Designing an antibody Fv against a bacterial DUF2442 domain-containing protein

The target is a bacterial DUF2442 domain-containing protein: MPVFIDVEYLQGWSLFVVLSDGTTGALDLTPWRTQPLFAALDSERRCARVFINRHHQLEWPAGCILSAHEVYHLIKPIDEREAFS

The starting Fv, numbered sequentially along each chain, is: VH: QVQLVESGGGVVRPGRSLRLSCAASGFFIGRRNFNWVRQAPGKGLEWVAYIGHDGSTKYYRDSVKGRFTISRDDSKNTLYLQMNSLRTEDTAVYYCARGQNLDNSVGTPQGPGQVWGLGTTVTVSS VL: DIVMTQSPLSLSVTPGEPASISCRSSQSLVDSDGDTLLDWYLQKPGHSPQLLIYLVSNQASGVPDRFSGSGSGTEYTLKISRVEAEDVGVYYCMQSLEAPLTFGQGTKLEIK

The two are predicted to dock like this:
């Protein structure tokens, strides 16, 4: 099962992600904005502070966590130039 | 595969100039922020300079202001540190490091993250 | 400038024993969003620095679970629950609340 190896904040509620299987793409976090466990991600600035934790998951300082398994089907495959257009 | 590689270090006399390069591979530098950090022989880490994603937000430690210039060329995926009027106290290993993730609309510097280069050595001696 | 003060500056530990490193800042490191901008780095002998702990307490990728960070206000602690031989190196705290970014003096960890 692939895991996250790199992440970059794009804008709004979108991230560019790199997975261990070579997948790169955009991840739109809008579906999680309405979930109670993600209530602490209440601004774009908080969303931007994403990092990859010791378990190769996306984590935010507020304690929100997303595994690659949870979001794999939502990753829109694109290359890096496309992500920053 | 995400990598930073510094180059351009060397041995020079005081008052001379050097330009350090930091080449990125495995990612595009365009929305990333970067720091230069140095370490004198036997000493601790010392932050030197910061450049934001837009290329215009720059910060320097006081001891290098007016002498060092940080810059970036996104088309070459490379960061630079132009070091003029070098002094013996500038002798150090110089590291470039990718900044932590940041909302690109803010100017607040972000410290070194998970990606560091291997360093390049600058020796300033007479 | 924000001054970062580490103690001890040197630490010699028997393998398997705990270690604790303190870091004090000359002012609060809390930003406008309520995040505390204090990180920890390890520099192993002959290597580049590596990020250990992000924003006080978050373990970076690849960091063993025996490393933990805590603190608030102006006082912060890095703990190693059981020191291993591979933990040898110099540990630095660093603030990124404002430029100039500043490191602590470093704490050298050695094995007895």
């Amino acid at each position: 099962m692939p895991v996250f190896i790199d992440v970059e904040y794009l804008q709004g509620w979108s991230l560019f992600v790199v997975l261990s299987d070579g997948t790169t793409g955009a991840l739109d976090l809008t579906p999680w904005r309405t979930q109670p466990l993600f209530a602490a991600l209440d601004s774009e600035r908080r969303c931007a502070r994403v990092f990859i934790n010791r378990h190769h998951q996306l984590e935010w300082p507020a304690g929100c966590i997303l595994s690659a398994h949870e979001v794999y089907h939502l990753i829109k495959p694109i290359d890096e130039r496309e992500a920053f257009s | 595969q995400v990598q930073l590689v510094e180059s351009g270090g060397g041995v020079v006399r005081p008052g001379r100039s050097l330009r350090l390069s930091c080449a990125a591979s495995g990612f595009f530098i365009g929305r990333r922020n970067f720091n230069w950090v140095r370490q004198a022989p036997g000493k601790g880490l010392e932050w030197v300079a910061y450049i934001g994603h837009d290329g215009s937000t720059k910060y320097y430690r006081d001891s290098v202001k007016g002498r060092f210039t940080i810059s970036r060329d996104d088309s070459k995926n490379t960061l630079y540190l132009q070091m003029n009027s070098l002094r013996t106290e500038d002798t150090a290993v110089y590291y470039c490091a990718r900044g932590q993730n940041l909302d690109n609309s803010v100017g607040t510097p972000q410290g070194p993250g998970q990606v560091w280069g291997l360093g390049t050595t600058v020796t300033v001696s007479s | 400038d924000i001054v970062m003060t580490q103690s001890p500056l040197s630490l010699s530990v028997t393998p398997g024993e705990p270690a604790s490193i303190s870091c004090r800042s000359s002012q609060s490191l809390v930003d406008s969003d309520g995040d505390t901008l204090l990180d920890w780095y390890l520099q192993k002998p002959g290597h580049s620095p590596q990020l250990l702990i992000y924003l006080v307490s978050n373990q970076a990728s690849g960091v063993p679970d025996r490393f933990s960070g805590s603190g608030s206000g102006t006082e912060y602690t890095l703990k190693i629950s059981r020191v291993e031989a591979e933990d040898v190196g110099v540990y630095y705290c660093m603030q990124s609340l404002e430029a100039p970014l500043t490191f602590g003096q470093g704490t050298k960890l050695e094995i007895k």

Every structure here is modelled, and every verdict on binding is a prediction from that model, not a measurement.

1. We begin with heavy-chain R98E/N101A and light-chain S61L. In the starting design, our first template, R98 forms a salt bridge with target D6, while N101 and S61 hydrogen-bond to the backbone of target V50 and I52, respectively. Modelled with the target, this variant is seemingly a far weaker binder. No reliable pose emerges. Glutamate may repel target D6, though the other substitutions could also contribute.

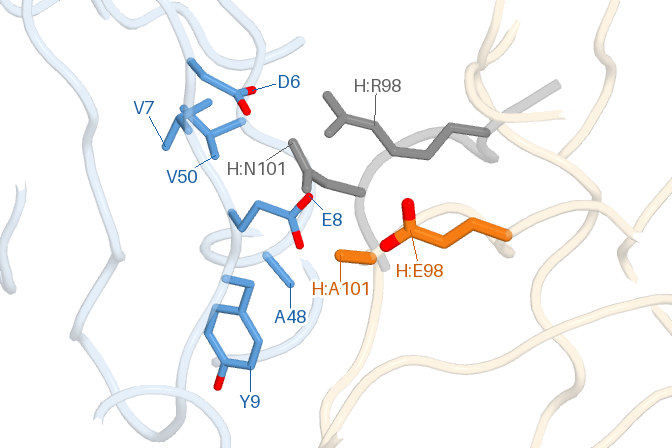
Heavy-chain R98E/N101A near target D6 and V50, with old side chains gray, new ones orange and target residues blue. Dashes in these pictures mark polar contacts in a single prediction; the text goes by what most predictions agree on, which may be fewer bonds.

2. Next comes heavy-chain N104L with light-chain L37F/S61F. N104 grazes target Y9 and L10, L37 grazes target R49, and S61 lies against target I52. Given these substitutions, the Fv is predicted to bind far worse. Its placement becomes uncertain, perhaps because the larger hydrophobic side chains crowd the interface.

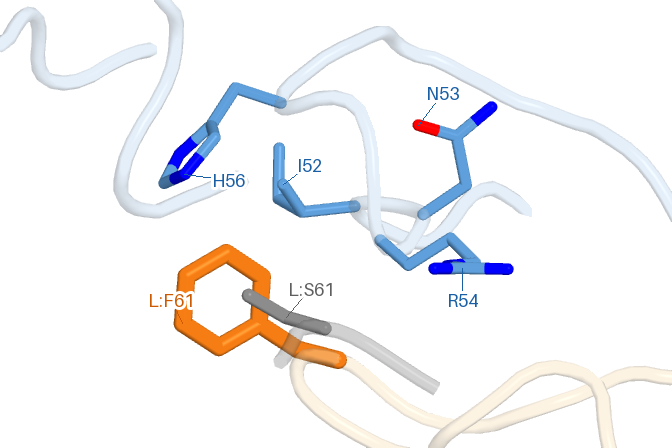
Light-chain S61F beside target I52, N53, R54 and H56.

3. Now take heavy-chain R31G/L102R and light-chain E98Q. R31 bonds to the backbone of target L10 and rests on target F84, L102 brushes target Y9 and A48, and E98 makes no lasting contact. The predicted outcome for engagement is an improvement, and this becomes the template. R102 hydrogen-bonds to target E8 and the backbone of Y9 and L10, and lies against target Y9 and F84. These gains plausibly outweigh what glycine gives up at position 31.

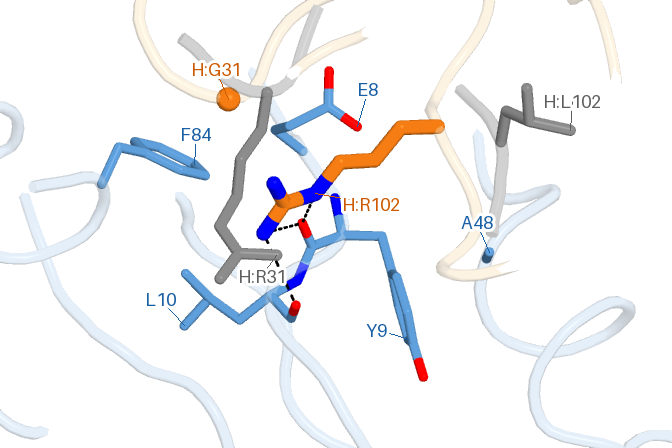
Heavy-chain R31G/L102R with target E8, Y9, L10 and F84.

4. Consider heavy-chain G31R/R102L/N104Y/G113L. R102 holds the bonds just described, G31 and N104 only skim the target, and G113 has no stable partner. In the model, this variant appears to bind more weakly. L102 rests against target R49 without those bonds, Y104 finds no partner, and heavy-chain N101 releases target E8 and V50. R31 leans on target F84, apparently too little to compensate.

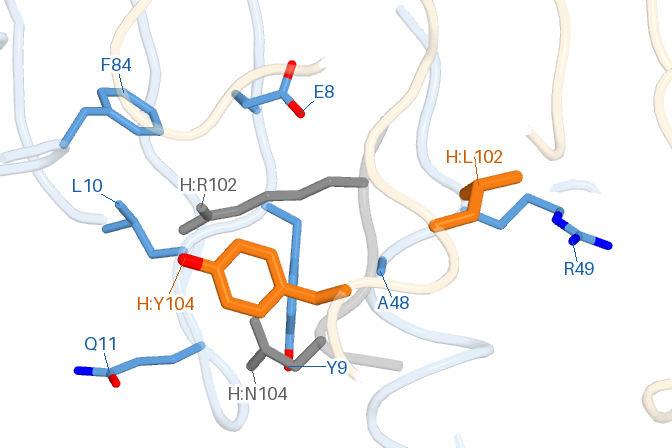
Heavy-chain R102L/N104Y near target Y9, L10, R49 and F84.

5. We turn to heavy-chain N101S/N104K/V106S and light-chain Q59E. N101 touches target E8 and bonds to the backbone of target V50. N104 skims target Y9 through G12, V106 has no regular contact, and Q59 brushes target F51. With these substitutions, the Fv is expected to bind better, so we carry them forward. S101 bonds to the backbone of target Y9 and A48, K104 pairs with target E8 and contacts target Y9, and light-chain E59 pairs with target R54. Backbone bonding and complementary charges probably both help.

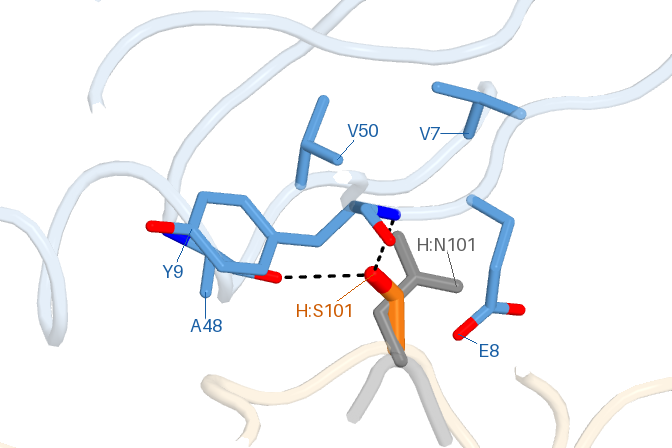
Heavy-chain N101S among target E8, Y9, A48 and V50.

6. Here we have heavy-chain G31R/S101Q/G111N and light-chain D31E. G31 grazes target E8 and F84, S101 bonds to the target backbone, G111 has no steady partner, and D31 pairs with target R45 and R49. The computed result is a large loss of binding. E31 keeps its salt bridges, but Q101 only brushes target A48, and heavy-chain K104 loses its bonds to target E8 and Y9. Glutamine may be too long for serine's place.

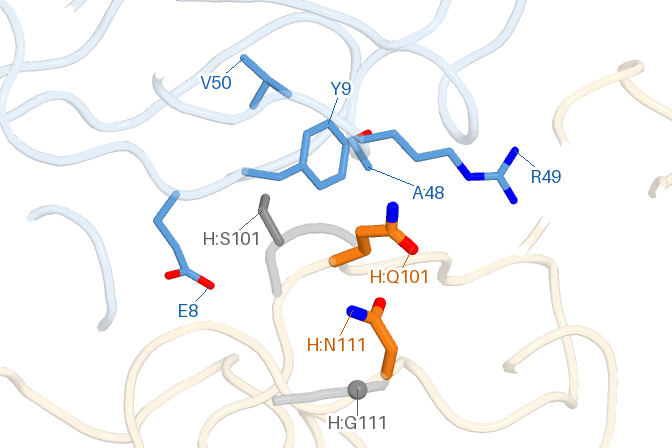
Heavy-chain S101Q/G111N with target E8, Y9, A48 and R49.

7. This variant combines heavy-chain S101G/D103K with light-chain D33L/E59R. S101 bonds to the target backbone, and the acidic residues all meet target arginines: D103 touches R45, D33 engages R45, R46 and R49, and E59 pairs with R54. Modelled in complex, it looks like a much weaker binder. It has no dependable pose, plausibly because acids facing a positive surface become basic or hydrophobic.

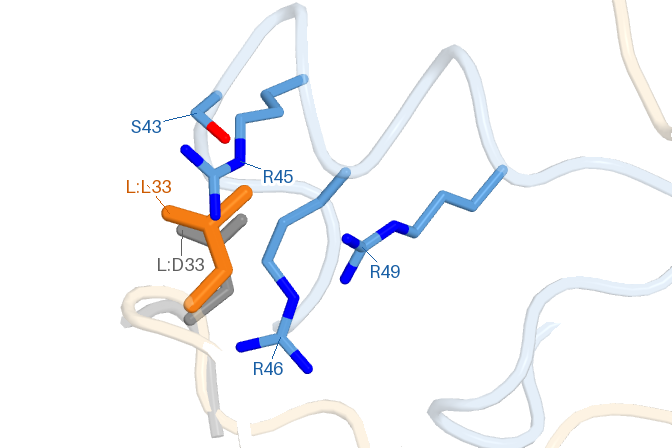
Light-chain D33L, laid onto the template's pose, near target R45, R46 and R49.

8. Now try heavy-chain F27Y/S101R/D103L and light-chain S32D. F27 brushes target E80, S101 bonds to target Y9 and A48, and both D103 and S32 contact target R45. So changed, the Fv is predicted to bind much worse. The model cannot place it with confidence. Arginine may overfill position 101, while leucine removes a negative charge beside target R45.

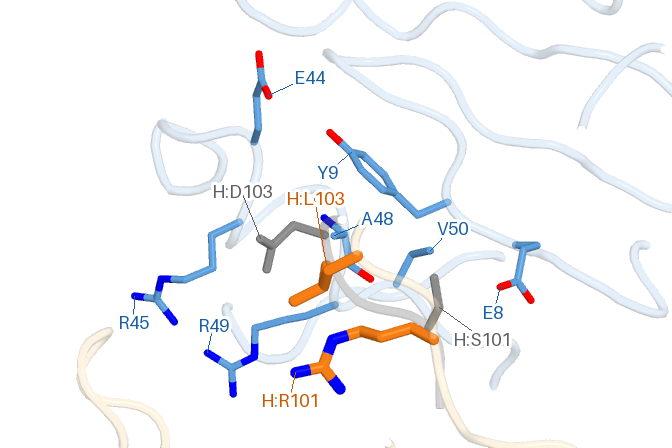
Heavy-chain S101R/D103L beside target E8, Y9, R45 and A48.

9. Take heavy-chain P112G and light-chain V30L/N58L. Of the old residues, only N58 steadily touches the target, at F51. The predicted effect on binding is a gain, and this is our new template. L58 lies against target F51 and E59. Elsewhere, heavy-chain R98 pairs with target E8 as K104 lets go of it, and heavy-chain Q110 bonds to target R49. Leucine probably suits the aromatic surface, and glycine may let CDR-H3 settle differently.

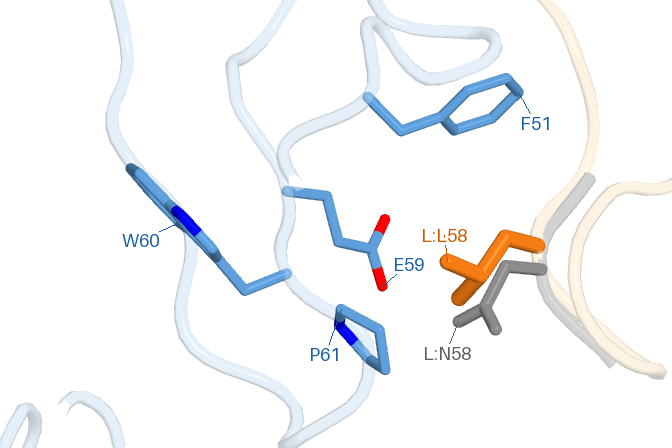
Light-chain N58L with target F51, E59, W60 and P61.

10. Next are heavy-chain F27I/S101A and light-chain L37Q/L55F. F27 and L37 graze target E80 and R49, respectively, S101 bonds to the target backbone, and L55 rests on target R49 and P61. The modelled variant is seemingly a weaker binder. F55 keeps leucine's partners, and A101 still touches target E8 but lacks the hydroxyl for those backbone bonds. That may explain the decline, together with heavy-chain Q110 releasing target R49.

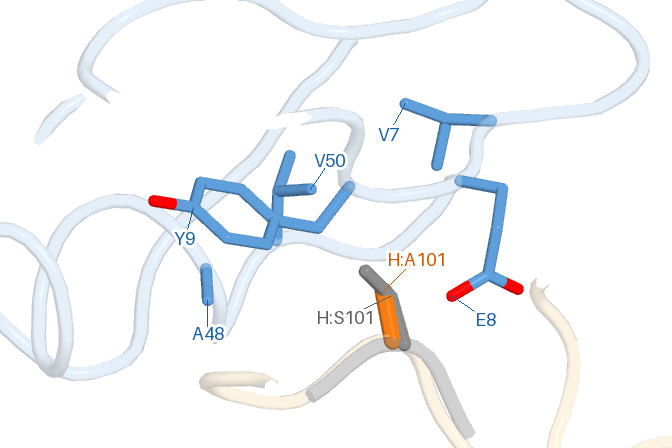
Heavy-chain S101A near target E8, Y9 and A48.

11. Consider heavy-chain K104Y with light-chain D35A/L58N. K104 leans on target Y9, D35 pairs with target R49, and L58 covers target F51 and E59. Given this set, the Fv is expected to bind far worse. Y104 reaches target E44 and R45, but the pose shifts, A35 loses target R49, and heavy-chain R98 loses target D6 and E8. The missing salt bridges likely outweigh tyrosine's added contacts.

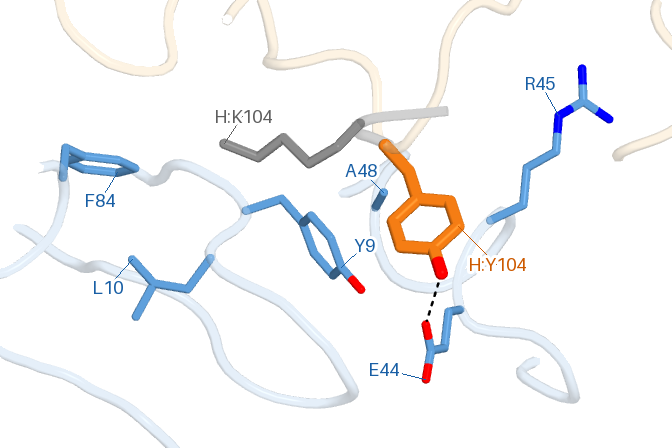
Heavy-chain K104Y among target Y9, E44 and R45.

12. Heavy-chain S101N/K104N and light-chain L58N/E59Q restore starting residues. In the template, S101 and K104 meet the target around Y9, L58 covers target F51, and light-chain E59 holds target R54. The computed outcome for engagement is a large loss. No convincing pose forms, so we can only suspect that serine's bonds, leucine's packing and glutamate's charge are missed together.

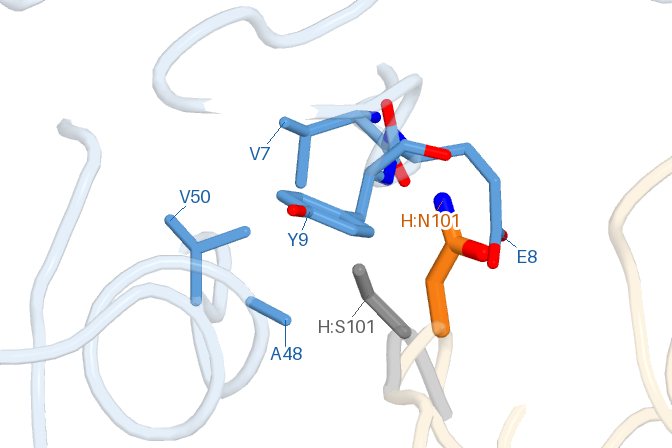
Heavy-chain S101N, overlaid on the template's pose, with target Y9, A48 and V50.

13. Heavy-chain G31R/K104N and light-chain L58N are also reversions. G31 skims target E8 and F84, K104 touches target Y9, and L58 meets target F51 and E59. As modelled, this variant seems a far weaker binder. R31 touches target F84, N104 bonds to the backbone of target L10, and N58 meets target F51 and P61. Heavy-chain R98 loses target E8, and light-chain packing around target R49 and P61 thins, but these changes hardly explain so large a drop.

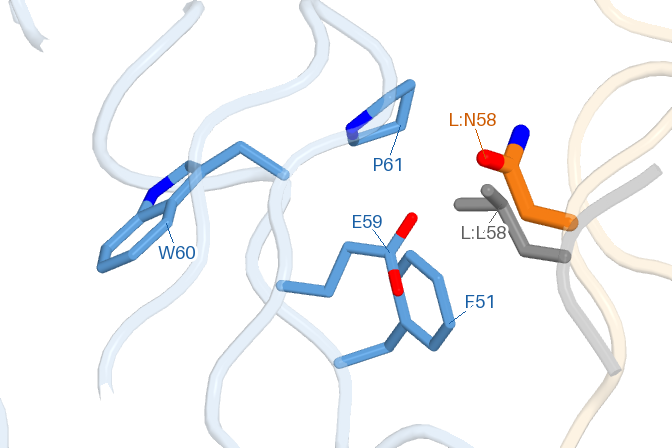
Light-chain L58N beside target F51, E59 and P61.

14. Now look at light-chain D33A/D35Y/S61H. D33 pairs with target R45 and R49, D35 with target R49, and S61 lightly touches the target around I52. With these substitutions, predicted binding is much poorer. The complex has no trustworthy arrangement, probably because the target arginines lose acidic partners.

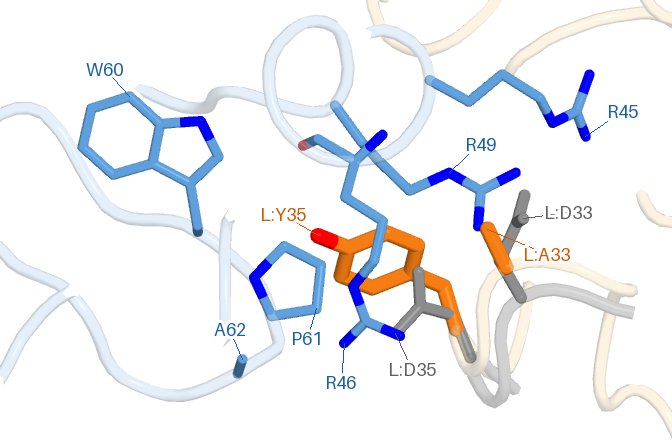
Light-chain D33A/D35Y, placed on the template's pose, near target R45, R49 and P61.

15. We move to heavy-chain K104R and light-chain D35E/Y54F/S61G. The old residues meet target Y9, R49, F51 and, lightly, I52, in that order. The predicted outcome is a large loss of affinity. The new residues keep those partners, although light-chain L55 leaves target R49 and light-chain E59 loses its backbone bond to target R54. The contacts do not account for the size of the loss.

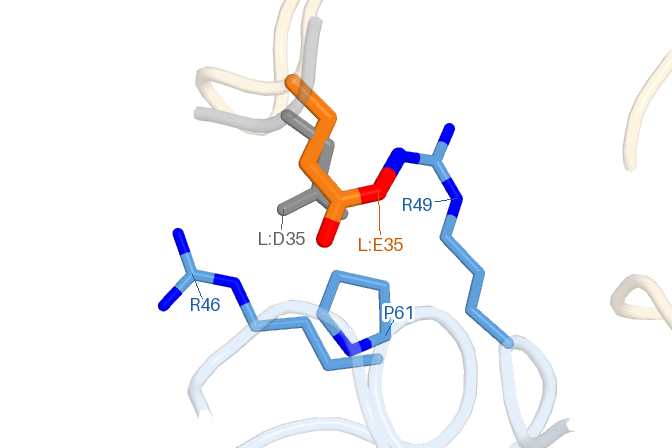
Light-chain D35E with target R46, R49 and P61.

16. Here is heavy-chain F28Y/S101Q/R102P. F28 lies against target E80, R81 and F84, S101 bonds to target Y9 and A48, and R102 now only brushes that area. In the modelled complex, the variant appears to bind far more weakly. Y28 keeps its contacts and P102 rests on target Y9 and A48, but Q101 bonds to target R49 instead. Losing serine's bonds probably hurts, and proline may constrain the loop.

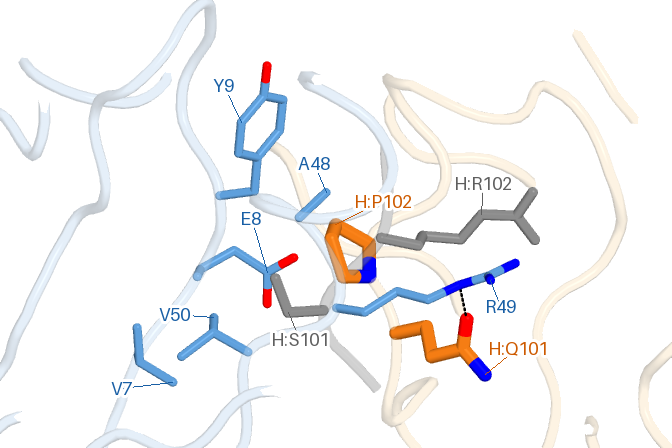
Heavy-chain S101Q/R102P near target Y9, A48 and R49.

17. Take heavy-chain R98F/S105R with light-chain L55W. R98 bridges target D6 and E8, S105 has no lasting contact, and L55 sits against target R49 and P61. Given these, the Fv is expected to bind far worse. Its pose is unresolved. Phenylalanine cannot form arginine's salt bridges, and tryptophan may be too bulky for its site.

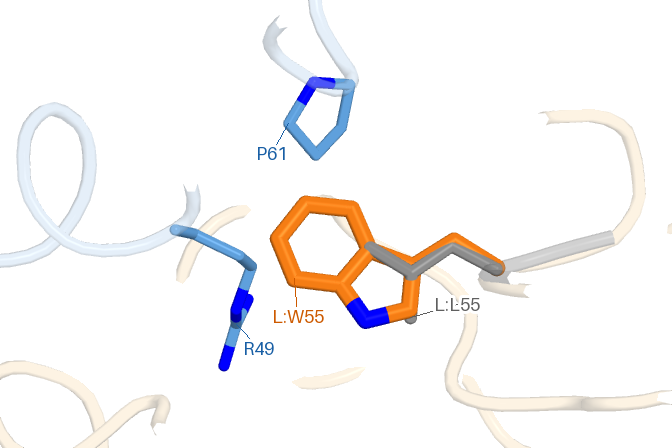
Light-chain L55W, superimposed on the template's pose, beside target R49 and P61.

18. Consider heavy-chain R102L/K104Y/S106V. R102 grazes target E8, Y9 and A48, K104 rests on target Y9, and S106 has no stable partner. The computed effect on engagement is a loss. L102 settles against target Y9 and A48, while Y104 and V106 make no sustained contact. Removing positive charges near target E8 may matter, but the contacts leave the cause unclear.

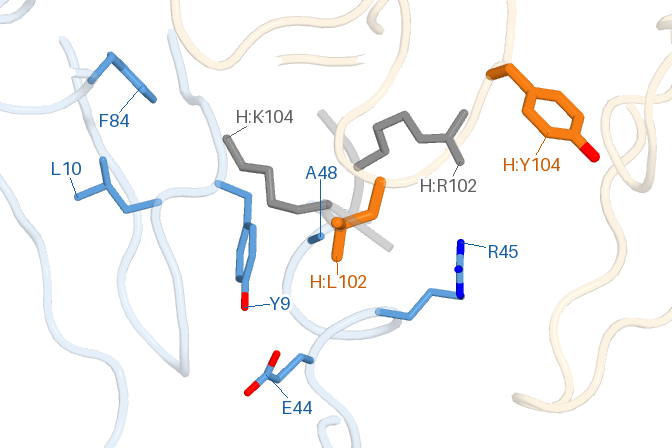
Heavy-chain R102L/K104Y with target Y9, L10 and A48.

The best design is variant 9, predicted to bind far better than the start, with a confidently modelled interface. It carries heavy-chain R31G/N101S/L102R/N104K/V106S/P112G and light-chain V30L/N58L/Q59E/E98Q.

Its sequence is: VH: QVQLVESGGGVVRPGRSLRLSCAASGFFIGGRNFNWVRQAPGKGLEWVAYIGHDGSTKYYRDSVKGRFTISRDDSKNTLYLQMNSLRTEDTAVYYCARGQSRDKSSGTPQGGGQVWGLGTTVTVSS VL: DIVMTQSPLSLSVTPGEPASISCRSSQSLLDSDGDTLLDWYLQKPGHSPQLLIYLVSLEASGVPDRFSGSGSGTEYTLKISRVEAEDVGVYYCMQSLQAPLTFGQGTKLEIK

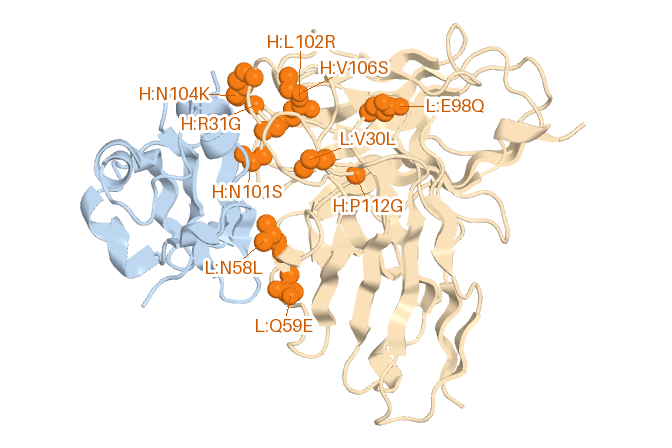
The whole final complex, with the target pale blue, the binder pale orange and side chains that differ from the start as orange spheres.

So what does this target want? Substitutions always come in groups here, so each position's role is an inference. The predictions favor matched charges: heavy-chain R32 and R98 facing target D6 and E8; light-chain D31, D33 and D35, with heavy-chain D103, around target R45 and R49; and light-chain E59 and D65 at target R54.

They also favor a small hydrogen-bonding side chain, serine, at heavy-chain 101, where it reaches the backbone of target Y9 and A48. Packing completes the interface, with light-chain Y54 and L58 on target F51, light-chain L55 on target R49 and P61, heavy-chain K104 on target Y9, and heavy-chain F28 against the target helix bearing E80 and F84.

The predictions argue against removing or reversing the paired charges, enlarging heavy-chain 101 or stripping its hydroxyl, and putting bulky residues at light-chain 61 or aromatics at light-chain 55. Even conservative substitutions that keep their partners can come with much weaker predicted binding.